The target is a bacterial thioredoxin-dependent peroxiredoxin.

Target sequence: MRYLLLSSFMLSIVFRSVSHADALEVTLSEGDVVPVFEGLATDGSIWRSEEHIGQKFIVVYFYPADLTGGCTRQACGFRDQMKELQQAGVEVVGVSGDSVENHQLFARVNSLNFPLLSDEDGKISKAFGVPVREGATIMRIVDGVEVSLVRSLTASRWTFLIDKEGRIVQKNTAVQAEEDSKNILETIRRLTTQAE

Starting binder sequence: QSNEEIYDMARGLALELADGDLSPDELRVLLRHLIRRYRRVNGLNPNDDGIIDAAVEELAEAAKTLSPDEFREKFREIMEAQQ

All structures and binding outcomes here are computational estimates, and none has been measured.

## D19E

Does D19E enhance binding to the target?

No, predicted binding is essentially unaltered. Aspartate and the longer glutamate both form a salt bridge from binder helix 1 to target R133, though the mutant loses contacts elsewhere with target T137 and G70. The starting design remains the template, the best design so far, from which each mutant is made.

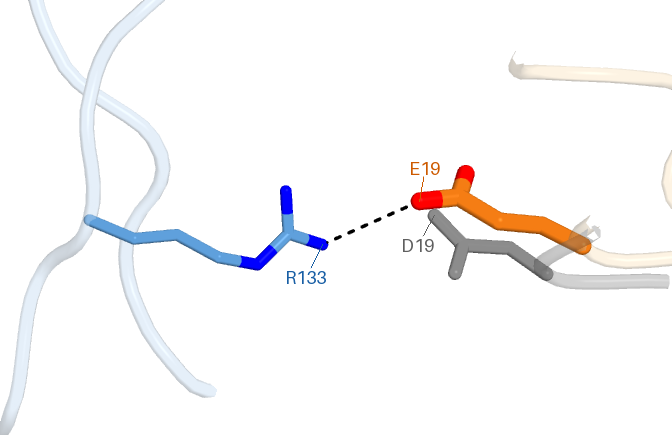
Binder D19E beside target R133, with the old side chain gray, the new one orange and target residues blue. Only one of the repeated predictions is pictured each time, with dashes for its possible hydrogen bonds; the description keeps to bonds found in a majority of the models.

## L30F

Suppose L30F is introduced into the binder. What happens to binding?

Probably little changes. In helix 2, leucine only grazes target M139, R140 and I141, while the larger phenylalanine rests against M139 and R140. The added packing brings no clear predicted gain, so L30 stays.

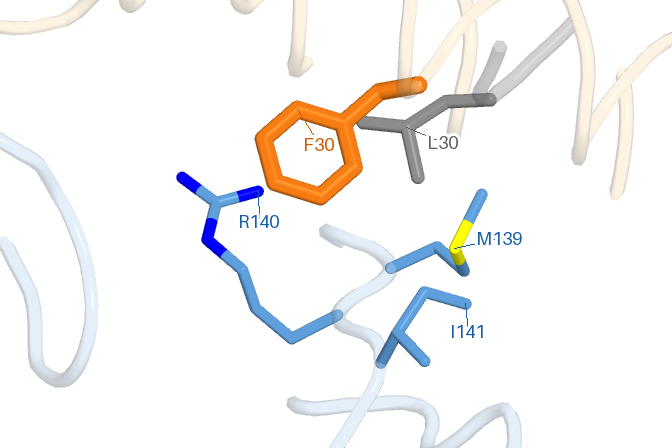
Binder L30F with target M139, R140 and I141.

## G12N

After G12N, does binding go down?

No, it is predicted to stay level. This helix 1 glycine skims target T137 and I138, and asparagine adds an amide that hydrogen-bonds to the T137 backbone. The cost of shedding water may offset that bond. The template is unchanged.

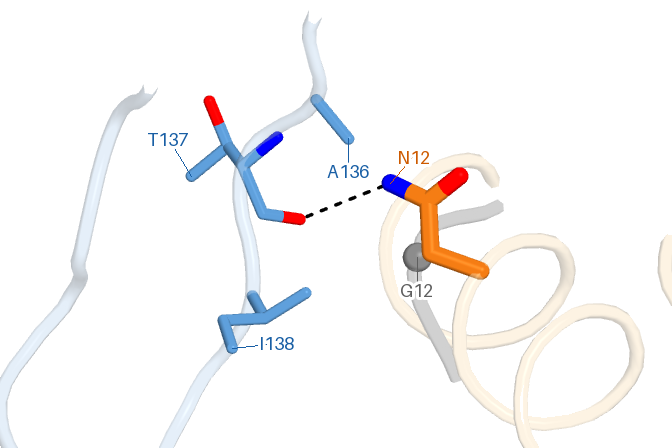
Binder G12N near target A136, T137 and I138.

## D21A

How would you characterise the effect of D21A?

It is unfavourable: predicted binding suffers. The binder's loop aspartate hydrogen-bonds to the backbone of target G70, which alanine's methyl group cannot do. That loss may be the cause, but the mutant cannot be placed reliably on the target. D21 stays.

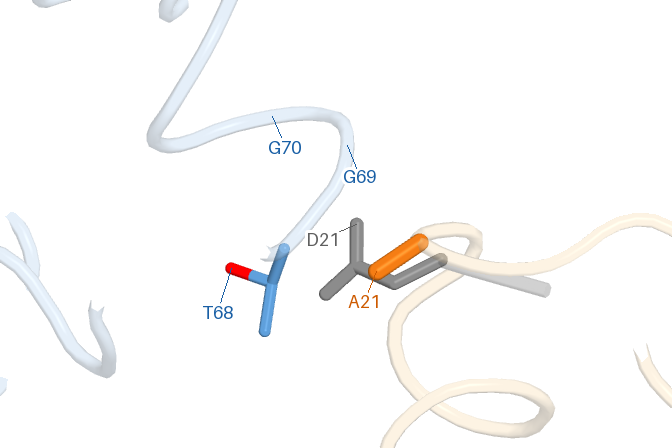
Binder D21A with target T68, G69 and G70.

## D8S+R37Q

Does D8S+R37Q make the binder bind better?

No, modelled binding stays about the same. Binder position 8, in helix 1, hardly meets target T137 either way. In helix 2, neutral glutamine gives up arginine's salt bridge to target E146, while binder E5 gains a possibly compensating hydrogen bond to target S148. The pair is set aside.

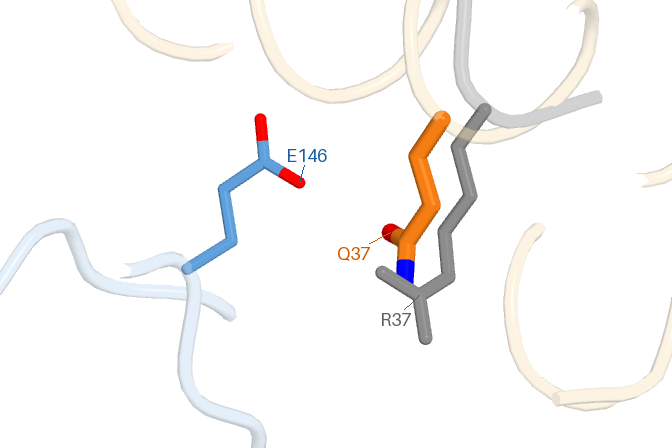
Binder R37Q beside target E146.

## D21E

Does the D21E mutant enhance binding?

Yes, it enhances predicted binding. Glutamate keeps the hydrogen bond to the target G70 backbone, adds one to the C71 backbone and forms a salt bridge with target R157. Its own backbone also bonds to that of target G69. The extra methylene seems to bring the carboxylate within reach of more partners. Although binder M9 loses its packing against target T137, this mutant becomes the template.

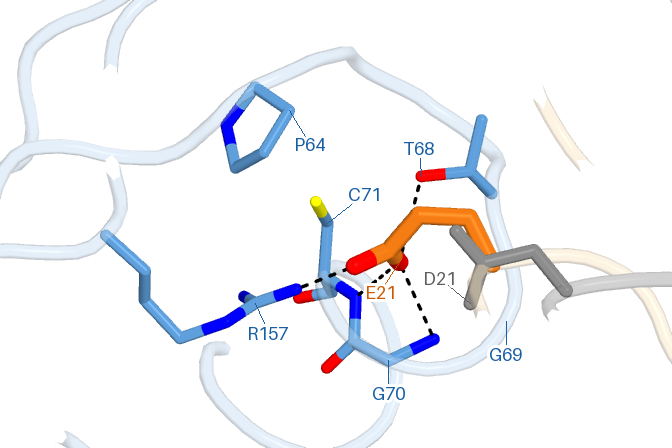
Binder D21E among target P64, T68, G69, G70, C71 and R157.

## L13M

What would happen to binding if L13M were introduced?

It is expected to improve. Leucine in helix 1 only brushes target R140, whereas flexible methionine settles against target M139, a plausible hydrophobic gain. Elsewhere, binder E5 gains a hydrogen bond to target S148, while several contacts go, including binder R37's salt bridge to target E146. L13M joins the template.

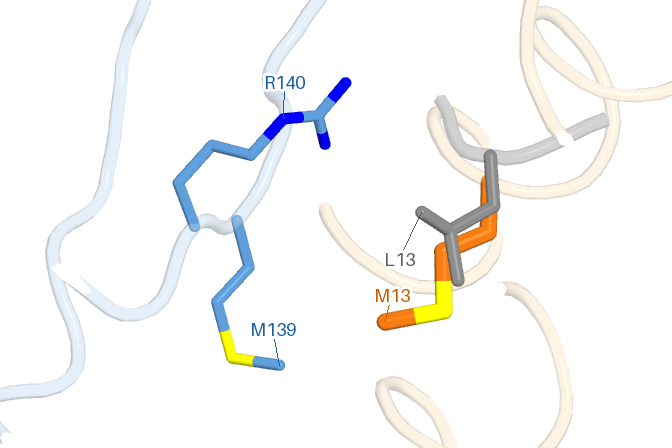
Binder L13M with target M139 and R140.

## M13L+D19E

Does binding go down after M13L+D19E?

Yes, it is predicted to fall sharply. Restoring leucine removes most of the contact with target M139, while binder E19 keeps the salt bridge to target R133. Undoing L13M probably contributes, but these contacts do not explain so large a drop. The template keeps M13 and D19.

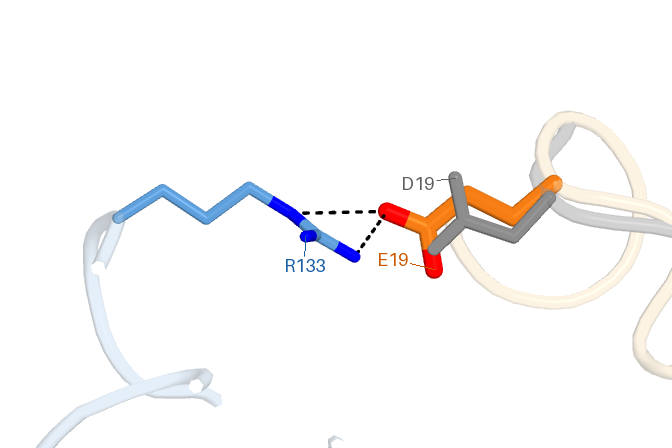
The binder's D19E mutation beside target R133.

## D8S+M9I

What is the effect of D8S+M9I?

It is favourable: computed binding improves. Binder position 8 still only grazes target T137. Next to it in helix 1, methionine packs against target M139 and S148, and isoleucine against M139 alone. Binder E21 also gains contacts with target T68 and regains its backbone bond to G69. Branched isoleucine may fit more snugly, but neither mutation is tested alone. Both enter the template.

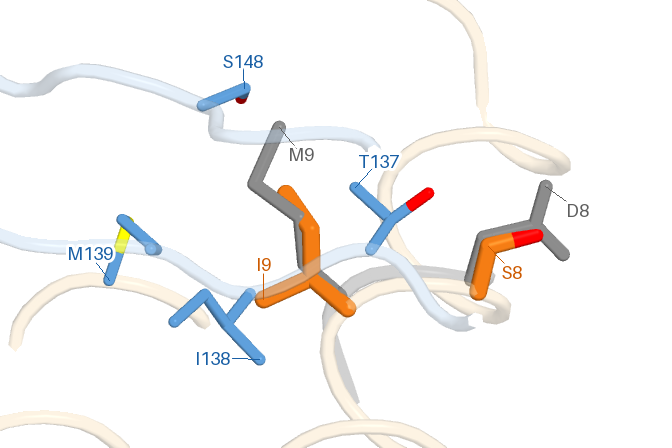
Binder M9I and D8S with target T137, I138, M139 and S148.

## E16F+L22Y

Does the binder do better with E16F+L22Y?

No, it is predicted to bind far worse. In helix 1, E16 lies against target T68 and I138 and pairs with R140. Phenylalanine packs against target A65, I138 and T154 but cannot form the salt bridge, and binder loop position 22 makes little contact either way. Losing the charge pair is a plausible cause, though tyrosine may share the blame. Neither is kept.

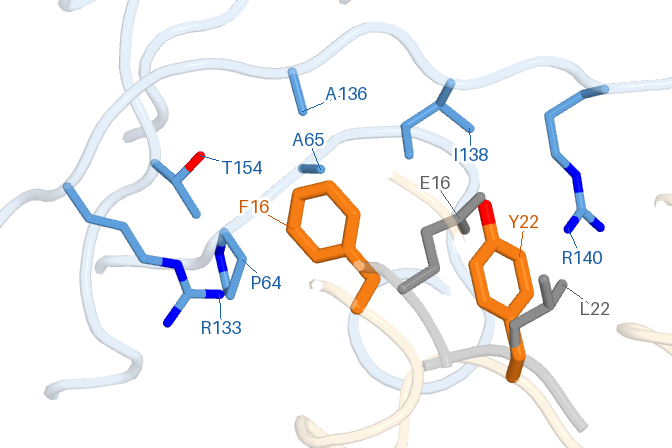
Binder E16F and L22Y amid target residues including A65, I138, R140 and T154.

## L15V

Does L15V enhance binding?

No, it reduces predicted binding. This helix 1 leucine lightly touches target R133, A136 and R151, while the shorter valine makes no lasting contact. Lost reach and valine's poorer suitability for helices may both matter. L15 stays.

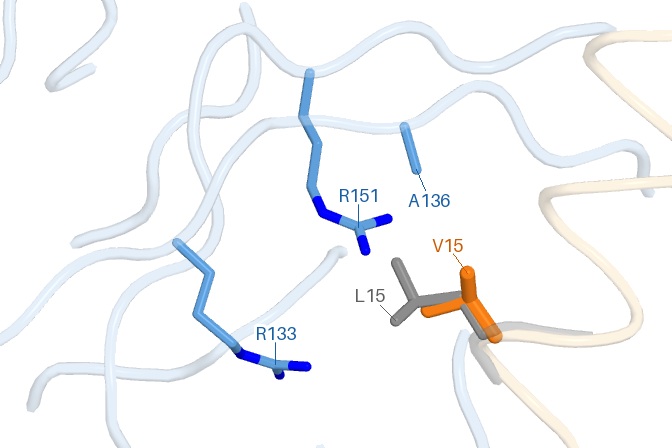
Binder L15V near target R133, A136 and R151.

## I9S

Suppose the binder carries I9S. How does binding respond?

It is expected to weaken greatly. Isoleucine packs against target M139, but small, polar serine merely skims T137, M139 and S148. This suggests the position needs a hydrophobic side chain, and the template keeps I9.

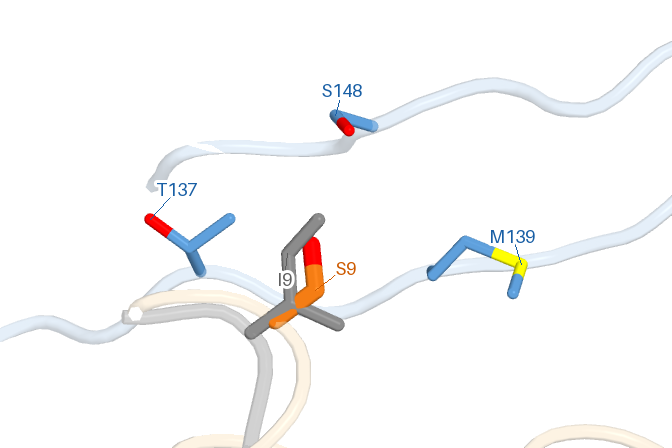
Binder I9S with target T137, M139 and S148.

## L30W+L34Y

After L30W+L34Y, does binding drop?

Yes, predicted binding drops steeply. Both helix 2 leucines rest against target M139 in the template. Two large aromatic rings may crowd that spot, but the mutant's placement is too uncertain to assign new contacts. Both leucines stay.

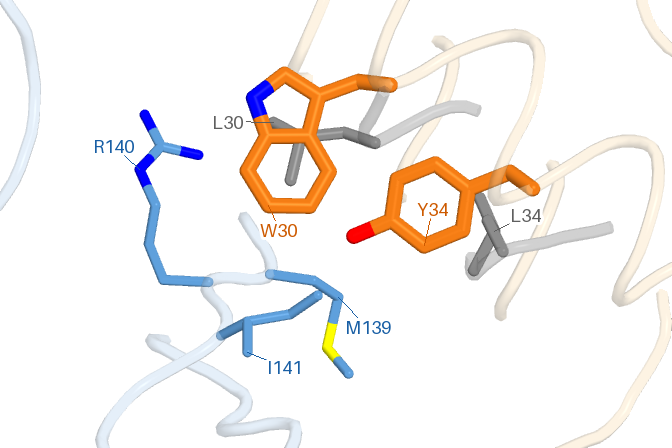
Binder L30W and L34Y with target M139, R140 and I141.

## L34M+R37K

How does L34M+R37K affect binding?

Very unfavourably: modelled binding suffers badly. Methionine still packs against target M139. Lysine forms a salt bridge with target E146, which R37 scarcely reaches in this template, but binder R40 loses its own bridge to E146. That exchange does not readily explain the large loss. The pair is dropped.

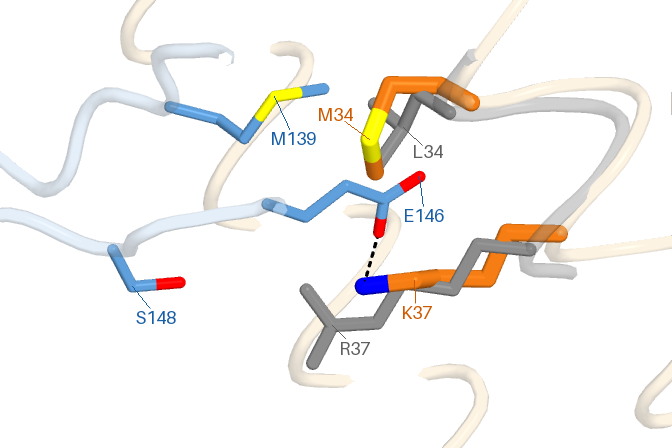
Binder R37K and L34M with target M139, E146 and S148.

## L22P+R37W

Does L22P+R37W make binding any better?

No, predicted binding stays about the same. Proline loses the loop leucine's faint contact with target R140, while tryptophan's broad ring adds packing against target M139 and E146. Binder E21 gains a salt bridge to target R73 but loses contacts with T68 and G69. Gains and losses may cancel, and the template stands.

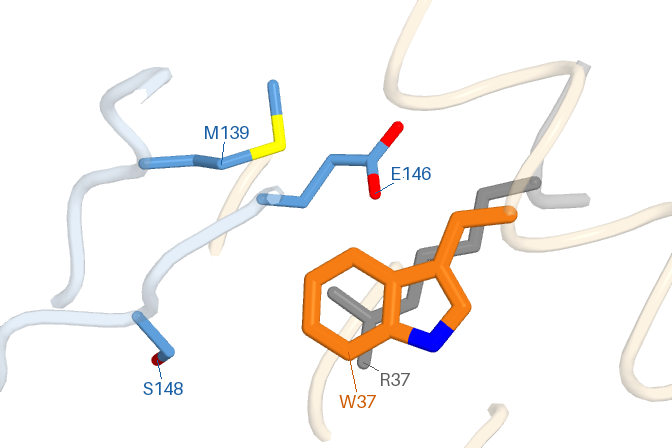
Binder R37W with target M139, E146 and S148.

## I9L

Does the I9L mutant show enhanced binding?

No, predicted binding is greatly reduced. Leucine packs against target T137 and I138 as well as isoleucine's partner M139, so the contacts do not explain the loss. Since the two residues are isomers, side-chain shape may matter here. I9 stays.

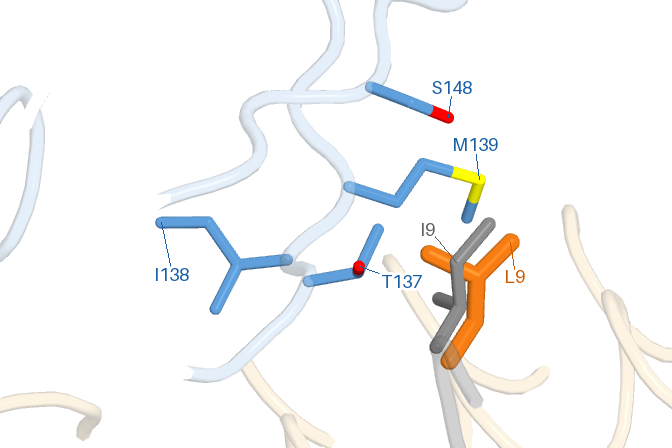
Binder I9L with target T137, I138, M139 and S148.

## G12H

If G12H is introduced, what happens to binding?

It is predicted to weaken. Histidine packs against target A136 and I138, which glycine only brushes. However, binder R11 and D19 lose their salt bridges to target E134 and R133, and binder E16 loses its packing against I138. The ring may displace helix 1 in a way the smaller asparagine does not. G12 stays.

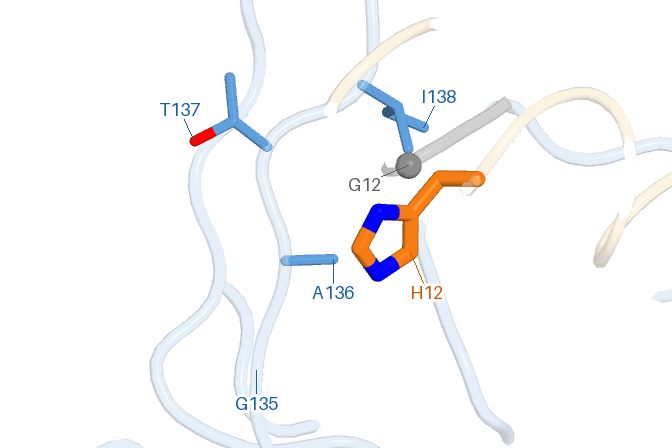
Binder G12H with target G135, A136, T137 and I138.

## E16D+R40L

Does binding go down with E16D+R40L?

No, it is predicted to go up. The shorter aspartate gives up packing against target T68 and I138 but pairs with both R140 and R151. In helix 2, leucine forfeits binder R40's salt bridge to target E146. Binder E21 and L30 gain packing against target G70 and I141, respectively. Engaging two arginines may help, though neither mutation can be credited alone. Both are kept.

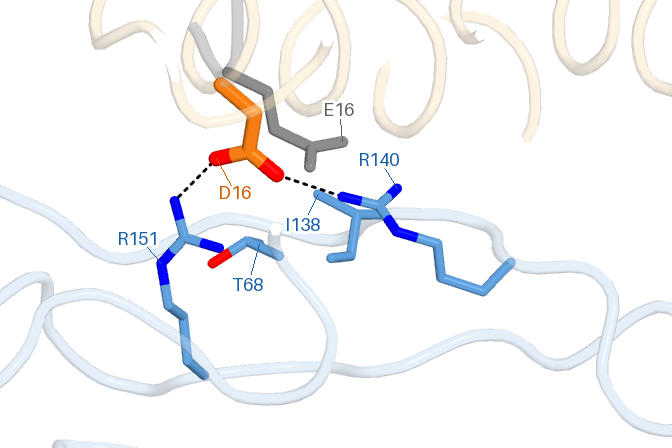
Binder E16D with target T68, I138, R140 and R151.

## What does this target want?

The best design overall carries D8S+M9I+L13M+E16D+D21E+R40L. It is predicted to bind far better than the start, with a confidently modelled interface.

Final binder sequence: QSNEEIYSIARGMALDLADGELSPDELRVLLRHLIRRYRLVNGLNPNDDGIIDAAVEELAEAAKTLSPDEFREKFREIMEAQQ

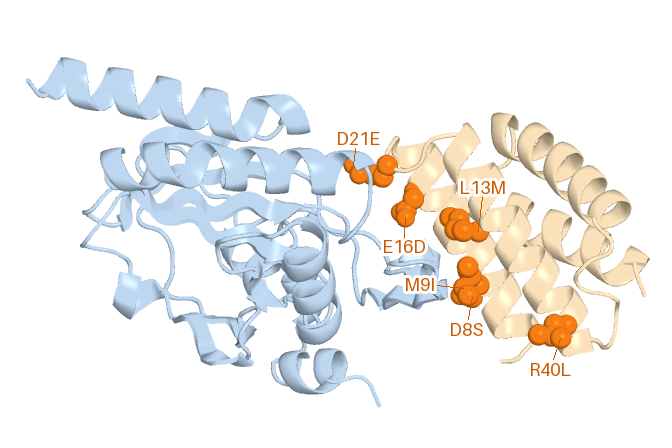
The final complex, with the target pale blue, the binder pale orange and side chains that differ from the start as orange spheres.

The predictions favour glutamate at binder position 21, where it reaches the target's T68 to C71 stretch and R157. They also favour complementary charges: binder D16 facing target R140 and R151, binder D19 facing R133, and binder R11 facing E134. Binder R37 pairs with target E146, though mutants containing glutamine or tryptophan there hold level.

Along the target strand from T137 to I141, the models favour well-fitted, mostly hydrophobic packing from binder I9, L30 and H33. Methionine is preferred to leucine at binder position 13, although it is not among the final model's main contacts.

In the binder, the predictions argue against serine or leucine at 9, histidine at 12, valine at 15 and alanine at 21, and against the pairs M13L+D19E, E16F+L22Y, L30W+L34Y and L34M+R37K. Side-chain reach, shape and charge appear to matter more than simply adding contacts.